The target was the divalent-cation tolerance protein CutA: MEYIQVLTTTGSKKEAERIAEKLLENKLAACIQVFPISSIYRWKGKTEKEKEYLCIIKSQKKLYKKIETTIKAIHPYEVPEIISVAVSCGSKRYLAWIEEETT

The starting binder was a nanobody, numbered sequentially along its chain: QVQLVESGGGLVQAGGSLRLSCAASGRTLDDYIIGWFRQAPGKEREFVAAIIWLAGVTYYADSVKGRFTISRDNAKNTVYLQMNSLKPEDTAVYYCAAANLDYGGGYDLLRVDYWGQGTQVTVSS

Every effect reported here rests on a computed structure of the complex, and nothing was measured.

The first mutant combined D102W and Y107I in the binder's CDR3. D102 had formed a salt bridge with target K72, close to the like-charged E68, while Y107 lay against target R18 and A73. Carrying both mutations, the binder was predicted to bind worse than the starting design, which remained the reference. W102 only grazed K72, and I107 lost the side-chain packing but kept a backbone hydrogen bond to A73. Either loss could have outweighed the contacts gained nearby.

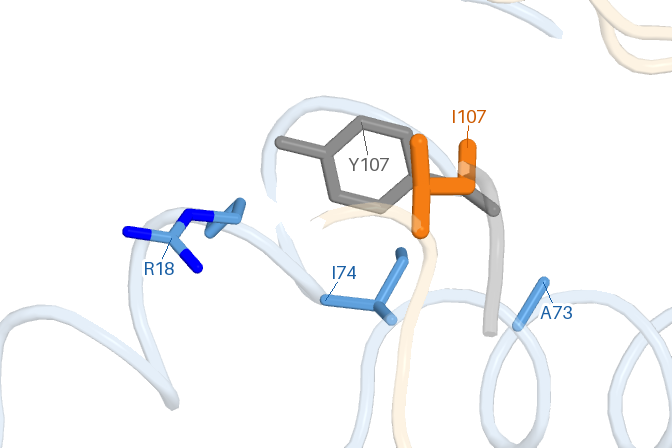
Y107I beside target R18, A73 and I74, with the old side chain in gray, the new one in orange and target residues in blue. Throughout, dashed lines are the polar contacts of just the one model drawn; the text goes by what most predictions agree on, which may be fewer bonds.

V57Q changed a CDR2 valine that rested on target N26 and T70. The computed verdict was strongly detrimental, and the mutation was dropped. The mutant could not be placed reliably on the target, so its contacts were unknown. A longer, polar side chain may have fitted poorly where valine had sat against the helices.

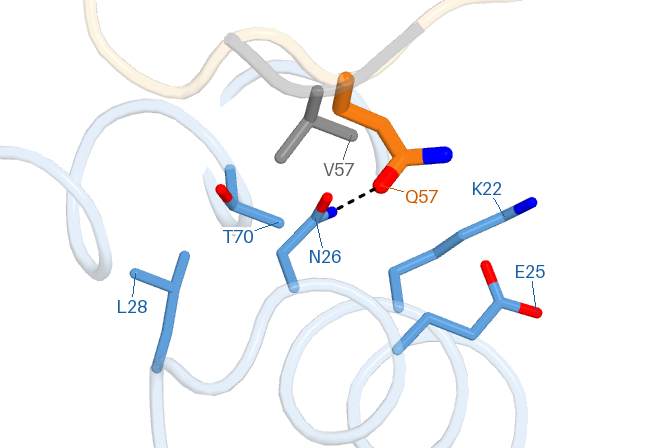
V57Q with target K22, E25, N26, L28 and T70.

D102K reversed the charge of the binder residue paired with target K72. Adding it was expected to weaken binding, and it was not kept. K102 made no lasting contact with the target. Repulsion from K72 probably counted for more than any attraction to E68.

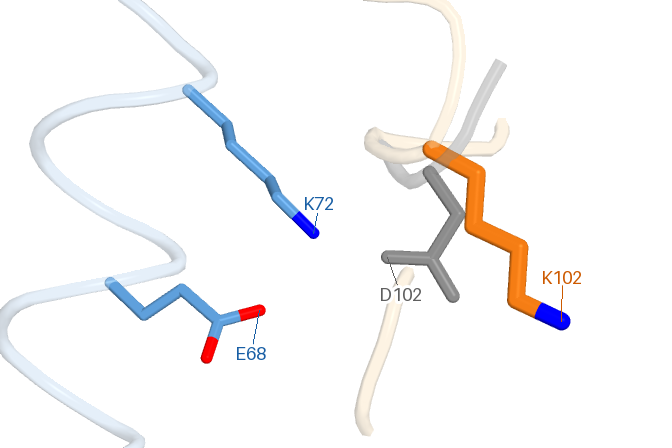
D102K with target E68 and K72.

Y103H and Y107R replaced two CDR3 tyrosines, the first without a stable target contact and the second lying against R18 and A73. This binder was a comparable hit in the prediction, so the reference stood. H103 also stayed free, while R107 kept the backbone bond to A73 and leaned on target I74. Tyrosine therefore seemed dispensable at 107.

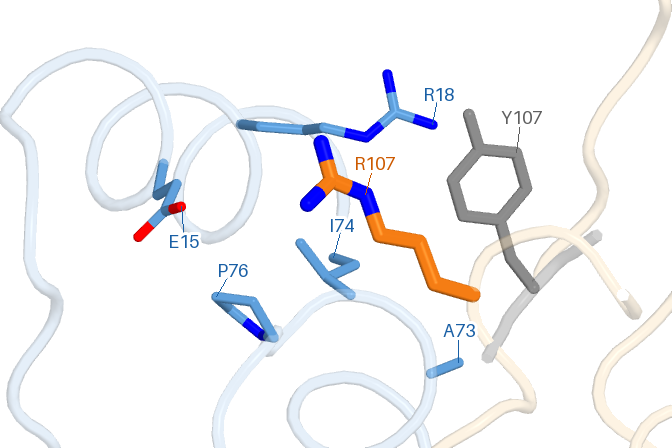
Y107R with target E15, R18, A73, I74 and P76.

L101E and G106W came together in CDR3. L101 had nestled against target T69, K72 and A73, and G106 had only brushed A73. With this pair, the binder was predicted to bind far worse, and both were discarded. No dependable binding arrangement emerged. Burying a charge at 101 or crowding the loop at 106 could each have been responsible.

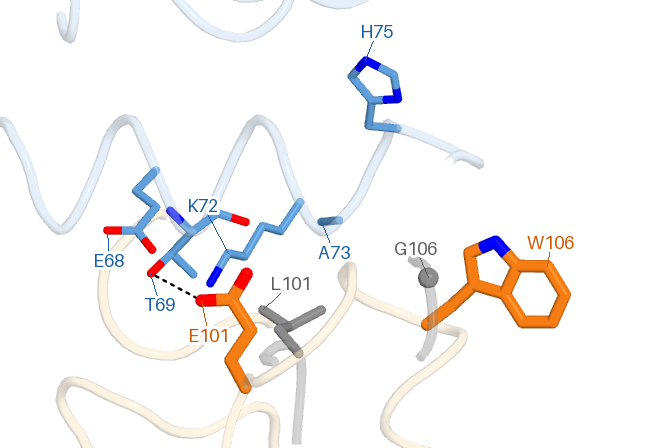
L101E and G106W with target E68, T69, K72, A73 and H75.

I52V removed a methyl group from a CDR2 residue touching target T69, T70 and A73. The modelled effect was beneficial, and this mutant became the reference. V52 retained only T69, but binder V57 now reached target K22, and binder D31 came near the like-charged E68. The smaller side chain may have let CDR2 settle more comfortably against the helices.

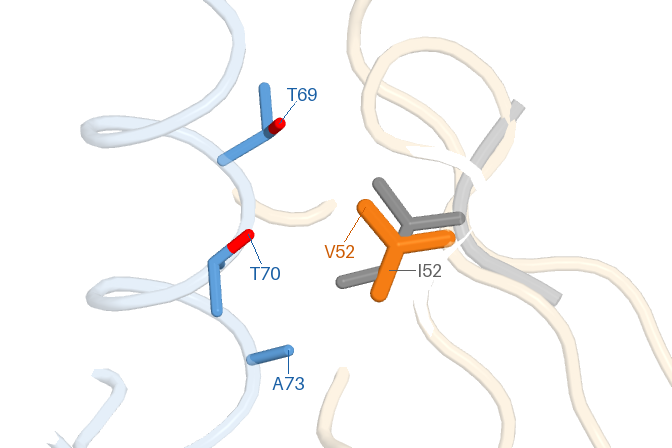
I52V with target T69, T70 and A73.

V57R and D102F altered the binder valine now resting on target K22, N26 and T70, and the aspartate paired with K72. Adding them was expected to make binding much weaker, and neither was kept. The complex was too uncertain to interpret. Arginine beside K22 and the missing salt bridge were both plausible causes, and each position had already responded badly to a single mutation.

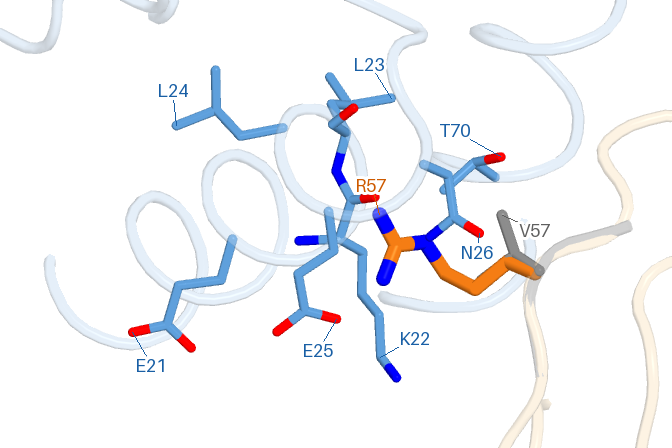
V57R, with the mutant laid onto the earlier design's pose, among target residues including K22, E25, N26 and T70.

Y59F took the hydroxyl off a CDR2 tyrosine that lay against target K22. The resulting binder was a stronger predicted hit and took over as the reference. F59 kept K22 and also reached target A73 and I74. Without a polar tip, the ring could presumably sit better on this nonpolar patch.

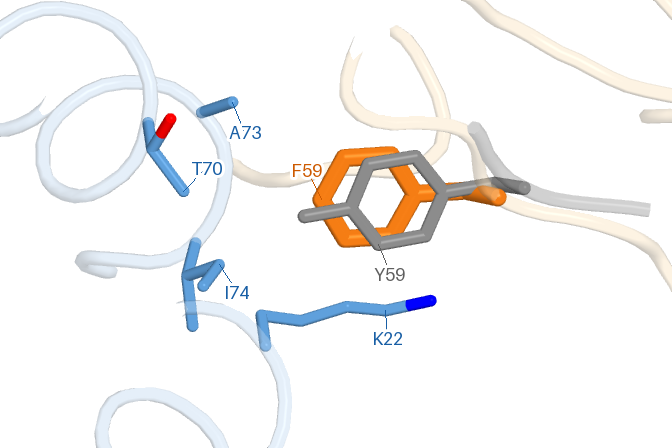
Y59F with target K22, T70, A73 and I74.

I33M changed a CDR1 residue that just skimmed target A73. Carrying it, the binder was predicted to bind like the reference, and isoleucine was retained. M33 made fuller contact with A73, but this extra packing apparently added little.

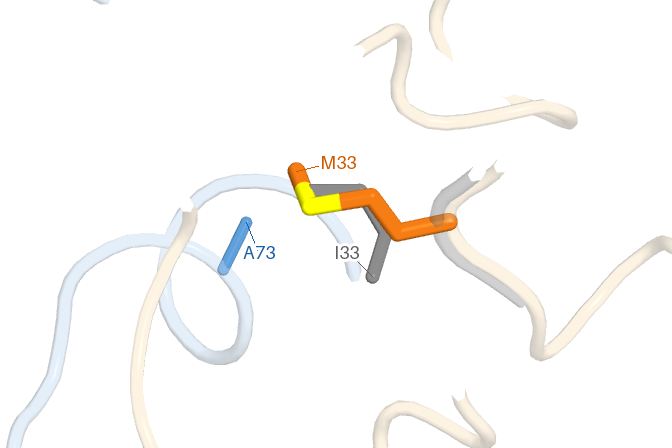
I33M with target A73.

L109T and L110R replaced two CDR3 leucines, neither in regular contact with the target. The computed verdict was beneficial, and the double mutant became the reference. The new residues did not engage the target either, but the loop's contacts shifted. Binder L101 and D102 made backbone hydrogen bonds to target K72, the D102 salt bridge disappeared, and binder Y103 came to rest on target E78. The gain was probably indirect, through the shape of CDR3, and could not be assigned to either mutation alone.

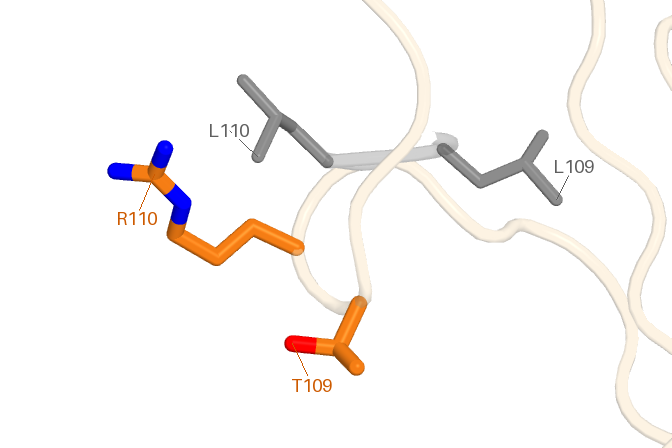
L109T and L110R, with the old binder laid onto the new pose and no target residue close enough to draw.

L101F enlarged the binder leucine that sat against target T69, K72 and A73 and hydrogen-bonded to K72. Adding it was expected to weaken binding greatly, so leucine stayed. F101 touched the same residues, but the backbone bonds from both 101 and 102 to K72 were gone. The ring likely held the loop away from the helix.

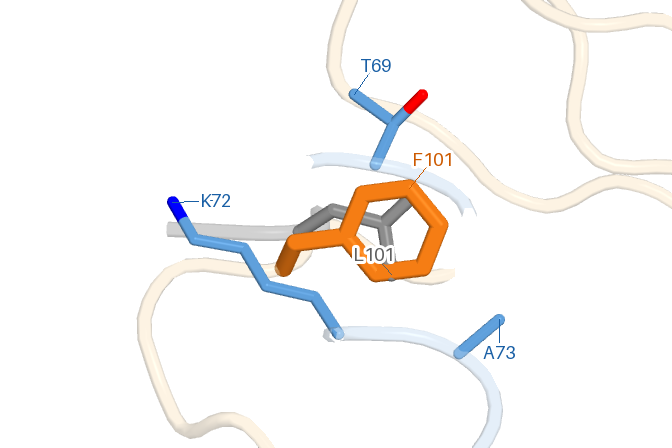
L101F with target T69, K72 and A73.

F59N and Y103Q removed two of the binder's aromatic rings. F59 had covered target K22, A73 and I74, and Y103 had lain along E78 and V79. This binder was a far weaker predicted hit and was set aside. N59 barely reached K22, and Q103 barely reached E78. The D102 salt bridge returned, but CDR3 lost its backbone bonds to K72 and E78. Lost packing at either position could have loosened the interface.

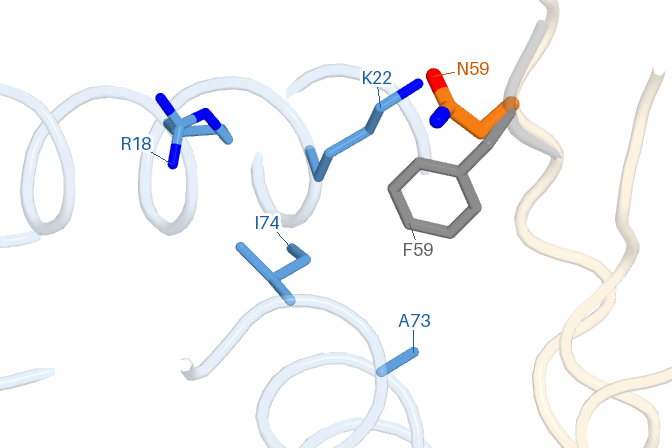
F59N with target R18, K22, A73 and I74.

F59Y restored the hydroxyl to the binder ring lying on target K22, A73 and I74. Carrying it, the binder was predicted to bind far worse, and phenylalanine was kept. Y59 gained a hydrogen bond to the backbone of target T70 but lost A73. The new bond apparently did not repay the cost of putting a polar group there, in agreement with Y59F.

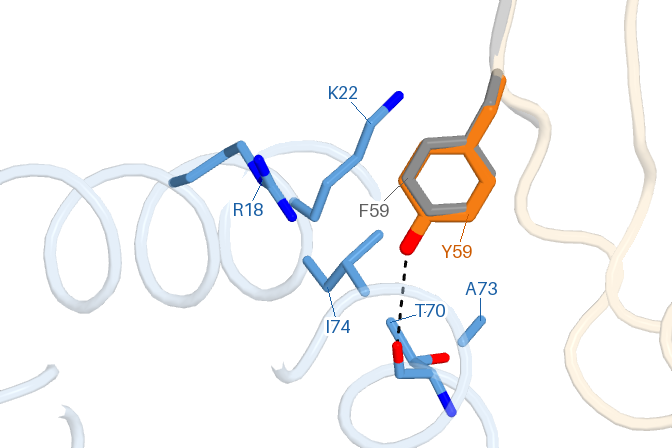
F59Y with target R18, K22, T70, A73 and I74.

T109N exchanged one small polar residue for another at a CDR3 position with no persistent target contact. The modelled effect was inconsequential, and threonine stayed. N109 also remained clear of the target, so the choice between them seemed to matter little.

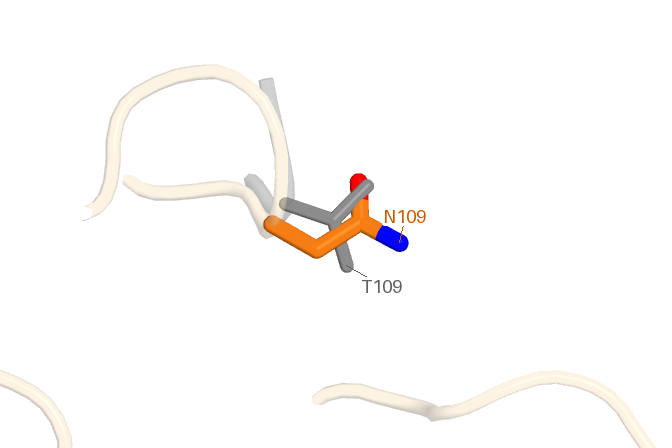
T109N, with no target residue close enough to draw.

V52Q replaced the CDR2 valine touching target T69. Adding it was expected to make binding much weaker, and it was dropped. Q52 still touched T69 and even hydrogen-bonded to it. Since valine had also outperformed isoleucine, this spot probably favored a small nonpolar side chain over a longer polar one.

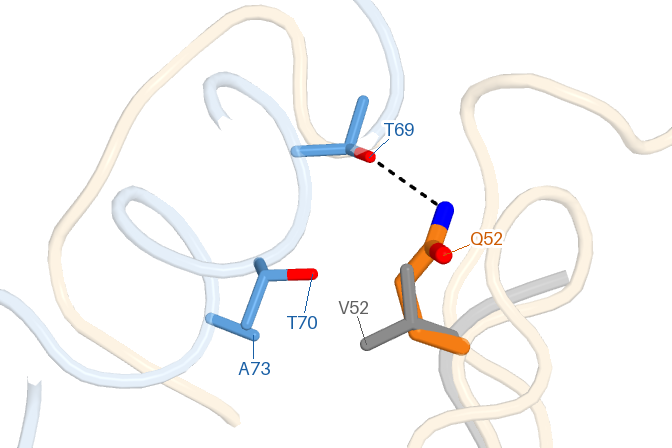
V52Q with target T69, T70 and A73.

G104T put a side chain on a CDR3 glycine whose backbone bonded to that of target E78. The mutant was a weaker predicted hit and was not adopted. T104 lost that bond and merely grazed target K72. The backbone bonds from binder L101 and D102 to K72 also went, along with the Y103 contact on E78, although the salt bridge reappeared. Glycine likely allowed a loop shape that branched threonine could not adopt.

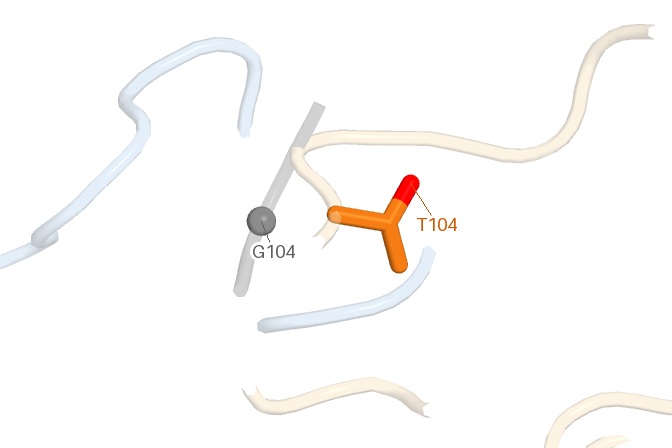
G104T, with the old binder laid onto the new pose and no target residue close enough to draw.

D102E lengthened the acidic binder residue that now held target K72 through a backbone hydrogen bond. With it, the binder was predicted to bind like the reference, and aspartate was retained. E102 kept both the bond and the negative charge, which probably explained the tolerance.

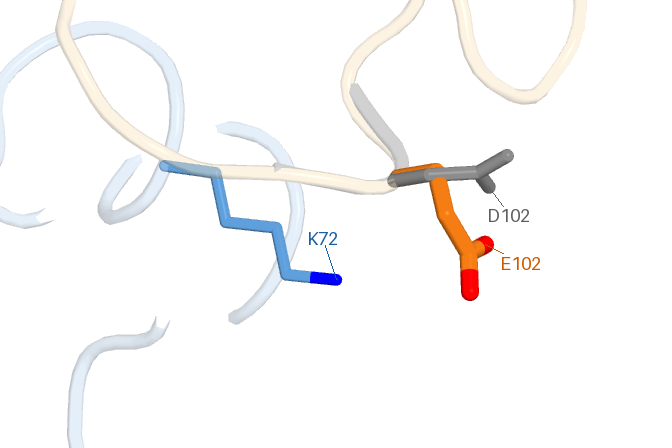
D102E with target K72.

Y103V shrank the CDR3 residue lying along target E78 and V79. The computed verdict was neutral, leaving the reference unchanged. V103 still touched E78, so the ring and its contact with V79 seemed to contribute little.

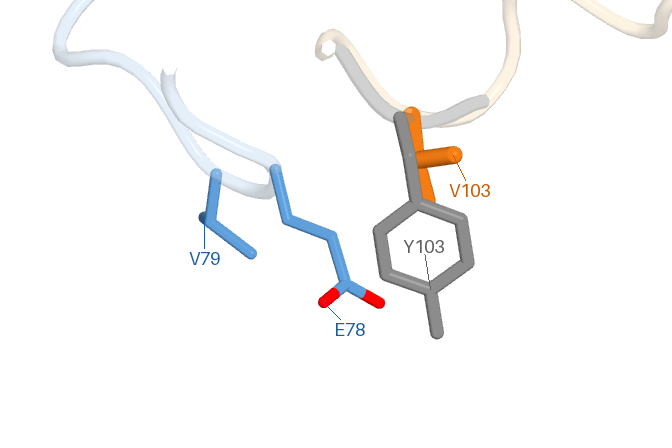
Y103V with target E78 and V79.

The best design carried I52V, Y59F, L109T and L110R. It had a confidently modelled interface and was predicted to bind far better than the starting binder: QVQLVESGGGLVQAGGSLRLSCAASGRTLDDYIIGWFRQAPGKEREFVAAIVWLAGVTFYADSVKGRFTISRDNAKNTVYLQMNSLKPEDTAVYYCAAANLDYGGGYDTRRVDYWGQGTQVTVSS

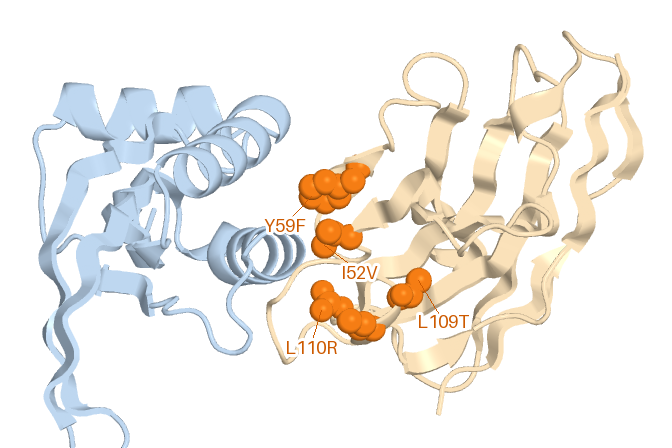
The whole final complex, with the target in pale blue, the binder in pale orange and the side chains that differ from the start as orange spheres.

Overall, the predictions favored closely fitting nonpolar side chains against the target's helices. In the binder, that meant valine at 52 on target T69, valine at 57 on N26 and T70, phenylalanine at 59 on K22, A73 and I74, and leucine at 101 on T69, K72 and A73. Binder D31, L54, A55 and T58 added contacts with target K65, K66 and K22, but were never varied.

In CDR3, the predictions favored backbone hydrogen bonds, from binder 101 and 102 to target K72 and from glycines 104 to 106 to the target loop at H75, Y77 and E78. An acidic residue suited 102, although the final design did without its salt bridge. The polar pair T109 and R110 appeared to help from outside the interface, while positions 33, 103, 107 and 109 each tolerated some change.

The changes to avoid were glutamine at binder 52 or 57, a hydroxyl on the ring at 59, phenylalanine at 101, lysine at 102 and threonine in place of G104. At 52 and 59, even a new hydrogen bond to the target did not make a polar side chain favorable in the predictions.